The starting design is a nanobody that sits against a set of strands and loops on the acylamino-acid-releasing enzyme-like N-terminal domain-containing protein from Saccharolobus solfataricus. Nothing here has been made or assayed: structures and binding outcomes alike are computed.

Target: MEYSELIKLLEETVRIPFYAILGKLKNNLIYLATSEGEISIYALIGGKNVKLTKSPIAISTRPKSSLDFIPFARDVEKGKEIHAIHIANLKGEEFQIESPRVRISSLTYDDKRIVFTGSSQNETSLYVIENGKLSKLTTIPPFSFVFHQIISLERYCVSSFKRELI

Starting binder: QVQLQESGGGLVQAGGSLRLSCAASGSSISGMSVGWYRQAPGKQRELVAAIESAGFIIYANSVKGRFTISRDNAANTVYLQMNSLKPEDTAVYYCNVTDIDEPGGVYDYWGQGTQVTVSS

Folding the sequences together gives this model.
Amino acid sequence: MEYSELIKLLEETVRIPFYAILGKLKNNLIYLATSEGEISIYALIGGKNVKLTKSPIAISTRPKSSLDFIPFARDVEKGKEIHAIHIANLKGEEFQIESPRVRISSLTYDDKRIVFTGSSQNETSLYVIENGKLSKLTTIPPFSFVFHQIISLERYCVSSFKRELI
Amino acid sequence: QVQLQESGGGLVQAGGSLRLSCAASGSSISGMSVGWYRQAPGKQRELVAAIESAGFIIYANSVKGRFTISRDNAANTVYLQMNSLKPEDTAVYYCNVTDIDEPGGVYDYWGQGTQVTVSS
């Protein structure tokens, strides 16, 4: 194979689109897709593909079908995995709402709060954002993550890396 | 189909307070997202505060702790309580309501704006 043919193949390969279905917001399909090699959240609204976030995002969660917004995390320290929490809405707007200066590994939410796991140095903690206020709830084991099936506003599920989900 | 009328703007000294109101007519805004945006001369319109349709509340960092958004669905009205006002809060404030009508898409409604001027 000539070098020119290999280079052309690599250019075509890195432009292959990526799609992953996340779920729905208010019956609008929500999915991850690439834009110029970077992942963003998209919605299918009224038969049109709408980009909900700027590129790139770092971490997403499953949308709640009764809601019209989705939280996500973005790296704010140029690849140092120091994240900020954002939300995107079905108007195609995004807002940064907290910058906890931690590495976020998982998040979930309901109509009133966002709950996430965040790590700083050797400490991993469970955090909540509610009424525009960030709070640290408790320290938790490393590699813990929140479980998006938390149904009650007063309950959260946390699991460790041990392969068991609560 | 939704008409919005802002009121409560005006001139206030720094440190003072104002309460903005946005009365909606034509349709109920219950179940819709509501928000306040502002635009200072020569700047882009920016979010001040919002209540998403299910109740999640957002504030811009510059107004956290000073401003409170609320809604009264029975009165079909959105409010913005603005305390500890600063000269940099000077702008035209716009009420926004957004209806997400499945499968019809996303519909935005905007008021005409109300001027807030904070003197130093």

Numbering runs sequentially along each chain, without an antibody scheme. The binder's CDR2 lies against target Asp68, Phe69, Ile87 and Asp111 through Ile114. Its CDR3 meets target Lys26, Asn27, Leu90 and Lys91, while its framework reaches target Glu93, Phe95 and Glu98. Each mutant is built on and compared with the current lead, initially this design.

What happens when p.Phe56Met is paired with p.Asp108Trp?

Prediction: The pair is computed to be strongly unfavorable, and no reliable binding mode emerges. In the lead, binder Phe56 nestles among target Phe69, Ile87 and Asp111 through Ile114, while binder Asp108 forms a salt bridge with target Lys91. Either change could be responsible.

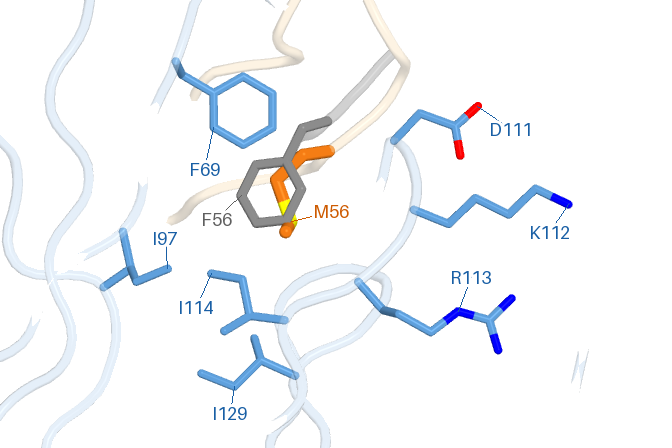
Here p.Phe56Met is shown near target Phe69 and Asp111 through Ile114, with the old side chain gray, the new orange and target residues blue. The close-ups each come from a single predicted structure, whose polar contacts are dashed; the text goes by what most predictions agree on, which may be fewer bonds.

What about p.Phe56Pro alone?

Prediction: This is computed to be highly unfavorable, with no dependable placement on the target. Proline lacks both the aromatic ring and a backbone NH, so it may compromise the packing and the main-chain hydrogen bond to target Asp111.

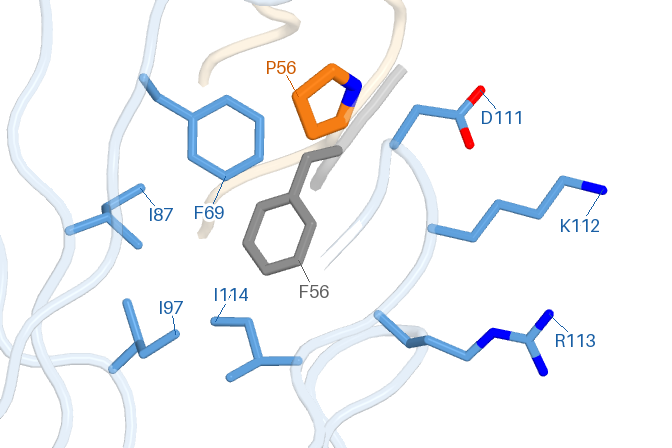
The substitution p.Phe56Pro appears with target Phe69, Ile87 and Asp111 through Ile114.

How does p.Ile58Trp fare in CDR2?

Prediction: It is computed to be favorable and becomes the current lead. Isoleucine rested against target Ile87; tryptophan also reaches target Phe95 and Ile97. Covering this hydrophobic patch plausibly outweighs the packing lost between binder Phe56 and target Ile87, and between binder Glu102 and target Lys26.

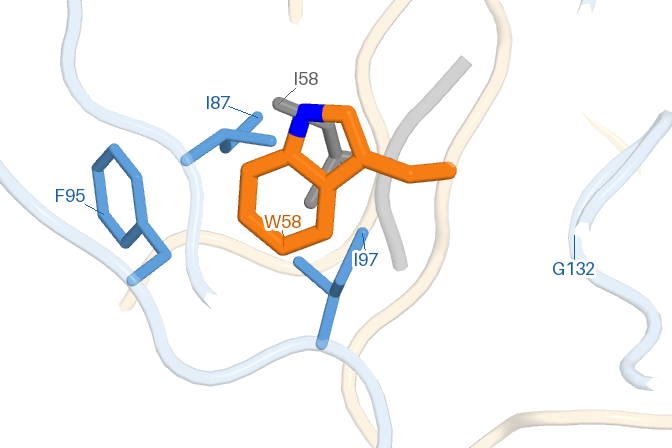
Target Ile87, Phe95 and Ile97 accompany p.Ile58Trp.

What does p.Glu52Phe do in the same loop?

Prediction: The change is computed to be strongly favorable and is carried forward. Glutamate lay against target Phe69 but put negative charge beside target Asp68. Phenylalanine contacts both, plus target Ile87, probably relieving repulsion while burying more nonpolar surface. Binder Ser53 gains a backbone hydrogen bond to target Asp68, although binder Ser33 loses its bond there.

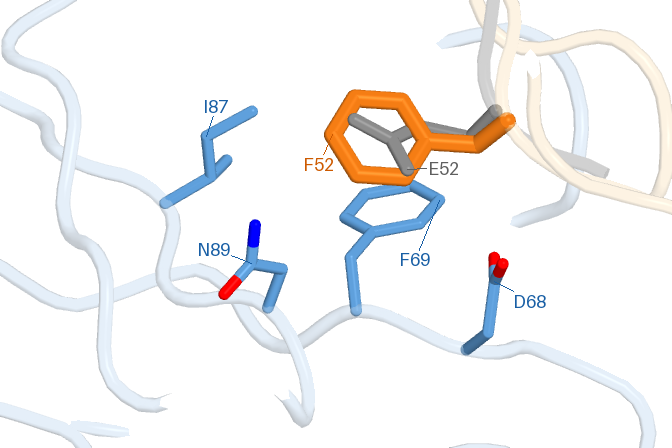
This view shows p.Glu52Phe with target Asp68, Phe69 and Ile87.

Suppose we combine p.Trp58Tyr with p.Asn96Gln?

Prediction: The combination is computed to be roughly neutral, so the lead stands. Tyrosine keeps the packing on target Ile87, Phe95 and Ile97 but lacks tryptophan's hydrogen bond to the target Gln96 backbone. In CDR3, glutamine bonds to target Lys91 as asparagine did. Opposing effects could be hidden here.

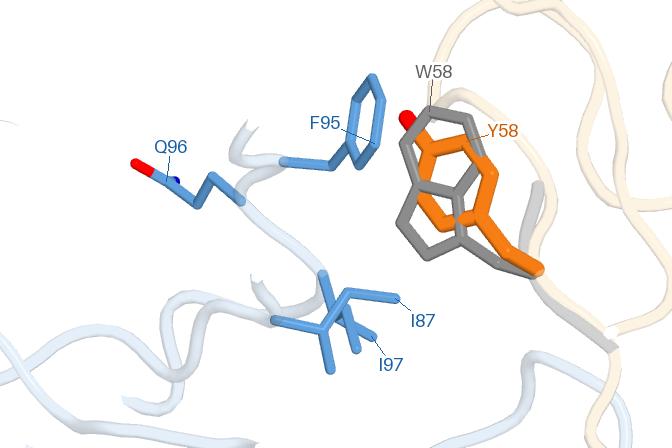
The substitution p.Trp58Tyr is drawn with target Ile87, Phe95, Gln96 and Ile97.

What follows from p.Phe52Val?

Prediction: Valine is computed to be very unfavorable, leaving no convincing bound arrangement. Though hydrophobic, it is short and branched, and may be unable to span target Asp68, Phe69 and Ile87 as the ring does.

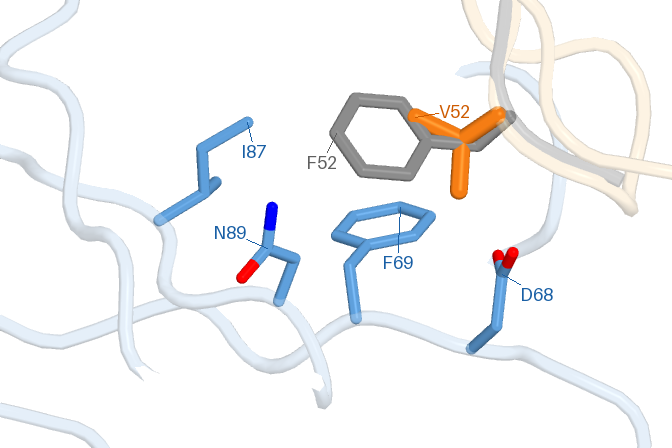
Laid onto the earlier design's pose, p.Phe52Val is shown with target Asp68, Phe69 and Ile87.

And p.Phe52Gly?

Prediction: This is computed to be unfavorable. Glycine only grazes target Asp68, leaving target Phe69 and Ile87 without the ring, and binder Trp58 loses its bond to target Gln96. Lost packing is the likely cost, though the contacts do not explain why glycine fares better than valine.

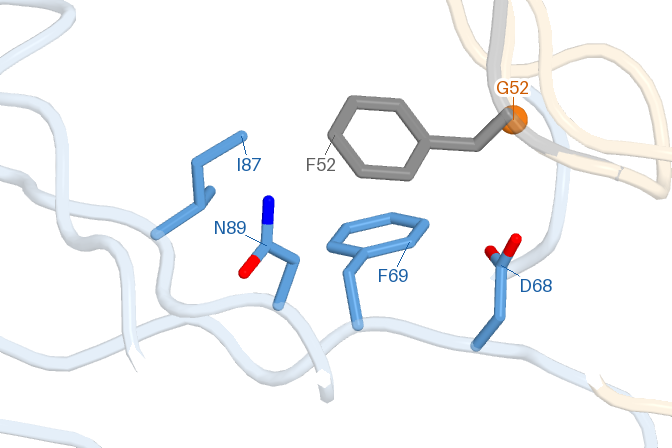
Target Asp68, Phe69 and Ile87 frame p.Phe52Gly.

What comes of p.Ser33His in CDR1 with p.Glu102Leu in CDR3?

Prediction: Together they are computed to be markedly unfavorable. Serine brushed target Asp68, and histidine merely brushes that residue and target Asn89. Glutamate lay against target Asn27, whereas leucine finds no lasting partner. Binder Asp108 also loses packing on target Lys91, while binder Asp101 gains a salt bridge to target Lys26. Neither substitution can be singled out.

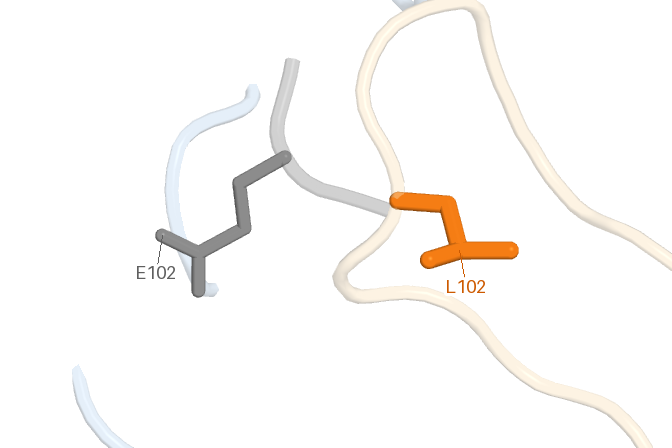
With the old binder laid onto the new pose, p.Glu102Leu has no target residue near enough to draw.

How about p.Ser33Ala with p.Trp58Leu?

Prediction: This mutant is computed to be favorable, and both substitutions enter the current lead. Alanine, like serine, hardly meets target Asp68. Leucine keeps target Phe95 and Ile97 but gives up target Ile87 and the bond to target Gln96. Binder Phe56 regains target Ile87, while binder Lys64 loses a hydrogen bond to the target Ile97 backbone. A smaller neighbor may let Phe56 settle better, but the credit belongs to the pair.

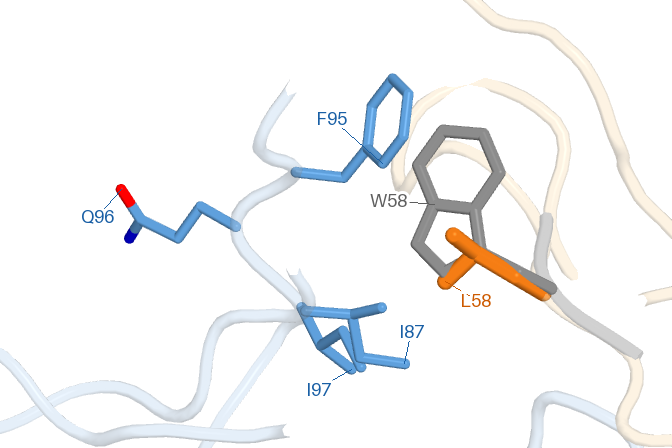
Here p.Trp58Leu appears with target Ile87, Phe95, Gln96 and Ile97.

What is the effect of p.Phe56Gly?

Prediction: Removing the ring is computed to be unfavorable. The main-chain hydrogen bond to target Asp111 survives, but the packing against target Phe69, Ile87 and Asp111 through Ile114 disappears. That suggests the side chain matters in its own right, and the surviving bond may explain why glycine holds a pose where proline does not.

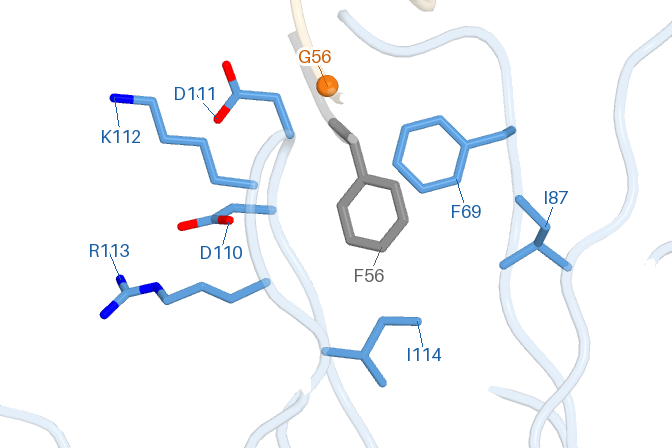
The substitution p.Phe56Gly is seen with target Phe69, Ile87 and Asp111 through Ile114.

Where does p.Leu58Arg take us?

Prediction: Arginine is computed to be severely unfavorable, and the complex cannot be placed with confidence. Leucine covered target Phe95 and Ile97, a greasy surface that probably offers little compensation for burying a charge.

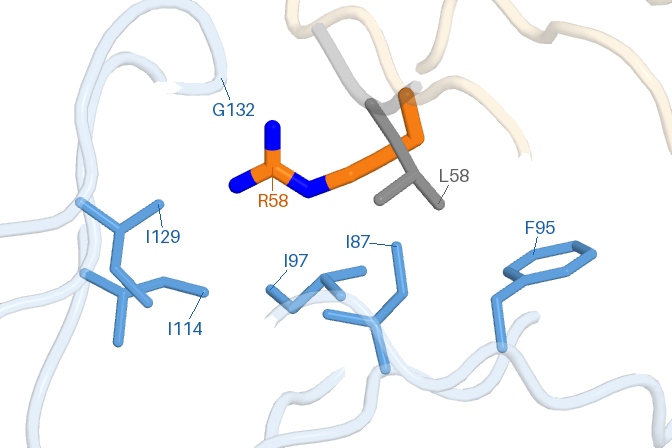
Target Ile87, Phe95 and Ile97 are drawn around p.Leu58Arg.

What if CDR3 takes both p.Gly105Arg and p.Asp108Arg?

Prediction: The double mutant is computed to be strongly unfavorable. Glycine skimmed target Ile45, and its replacement makes no persistent contact. Binder Arg108 still lies against target Lys91 and bonds to its backbone, but the salt bridge gives way to like charges. That may contribute to a loss that new backbone hydrogen bonds elsewhere fail to offset.

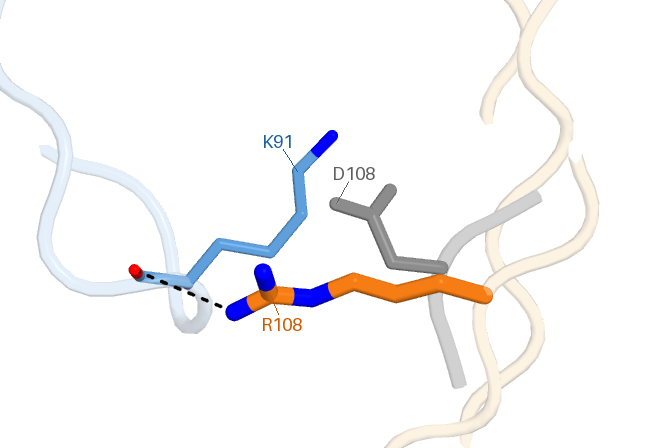
The substitution p.Asp108Arg is shown with target Lys91.

What does p.Asp108Ala do by itself?

Prediction: It is computed to be unfavorable. Aspartate both packed against target Lys91 and paired with its charge, while alanine scarcely reaches it. With only this position changed, the case for an acidic partner is more direct.

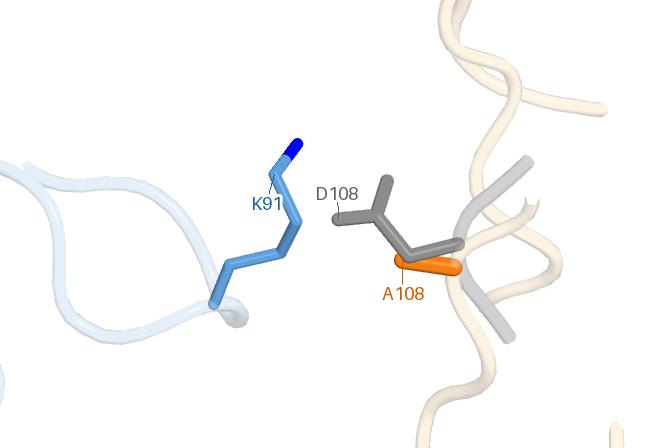
Target Lys91 is drawn beside p.Asp108Ala.

And p.Asn96Gln on its own?

Prediction: In this lead, the longer amide is computed to be unfavorable. Both residues hydrogen bond to target Lys91, so the contacts leave the result unexplained.

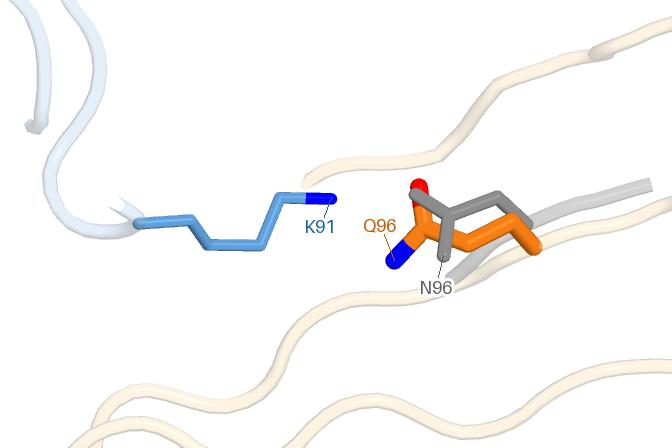
This close-up shows p.Asn96Gln and target Lys91.

What happens with p.Ser53Asn in CDR2?

Prediction: The substitution is computed to make little difference and is not kept. Serine hydrogen bonds to target Asp68 through side chain and backbone. Asparagine keeps the backbone bond, bonds to the main chain of target Ser66 and Asp68, and packs against target Leu67 and Asp68. More contacts need not mean stronger predicted binding.

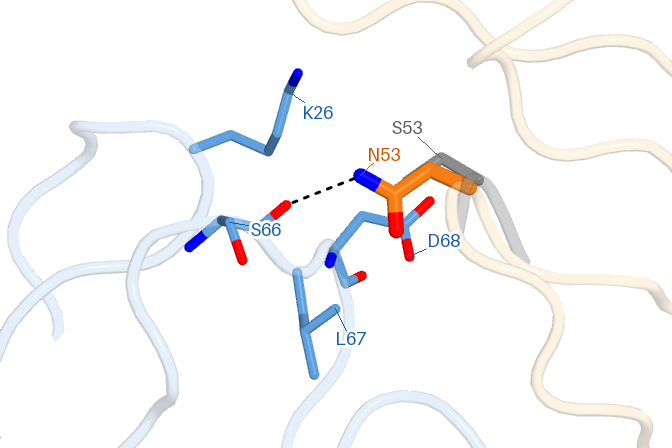
Target Ser66, Leu67 and Asp68 accompany p.Ser53Asn.

How does p.Phe52Gly behave alongside p.Gly105Leu?

Prediction: This pairing is computed to be very unfavorable. Binder Gly52 again gives up the ring's packing, only grazing target Asp68. Binder Leu105 finds no stable contact where glycine skimmed target Ile45, and binder Val106 loses its hold on that isoleucine. The drop exceeds that for p.Phe52Gly alone, hinting at a cost from leucine, though the lead has changed since.

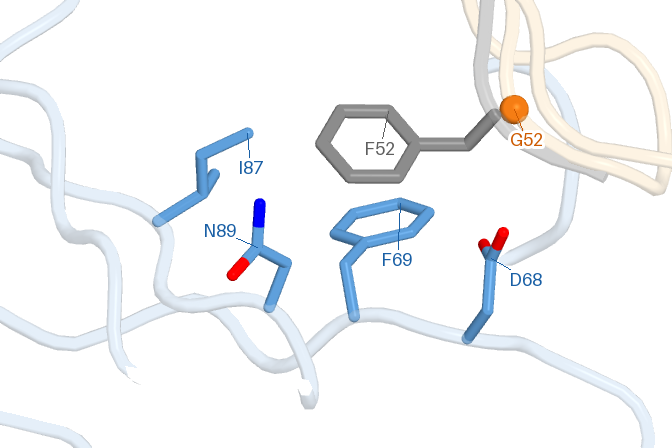
The substitution p.Phe52Gly is pictured with target Asp68, Phe69 and Ile87.

The best design overall carries p.Ser33Ala, p.Glu52Phe and p.Ile58Leu relative to the start. It is computed to be far more favorable than the starting nanobody, with a confidently modelled interface.

Final binder: QVQLQESGGGLVQAGGSLRLSCAASGSSISGMAVGWYRQAPGKQRELVAAIFSAGFILYANSVKGRFTISRDNAANTVYLQMNSLKPEDTAVYYCNVTDIDEPGGVYDYWGQGTQVTVSS

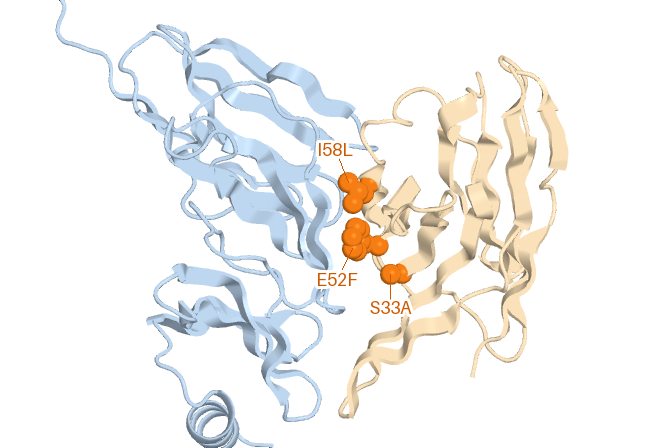
The whole final complex has the target in pale blue, the binder in pale orange and the side chains that differ from the start as orange spheres.

What, then, does this target want? The predictions favor nonpolar packing from CDR2: phenylalanine at binder position 52 against target Asp68, Phe69 and Ile87, and another at 56 beside target Asp111 through Ile114, with its backbone bond intact. Binder position 58 suits a hydrophobic residue, such as leucine or tryptophan, over target Phe95 and Ile97. At 53, serine or asparagine can hydrogen bond to target Asp68. Around target Lys91, the predictions favor binder Asp108 and Asn96, with binder Thr98 supplying another hydrogen bond.

They argue against acidic or small residues at binder position 52, proline or glycine at 56, arginine at 58, and removing the negative charge at 108. Bulky residues at 105 appear only in poorly performing pairs, so that warning is more tentative.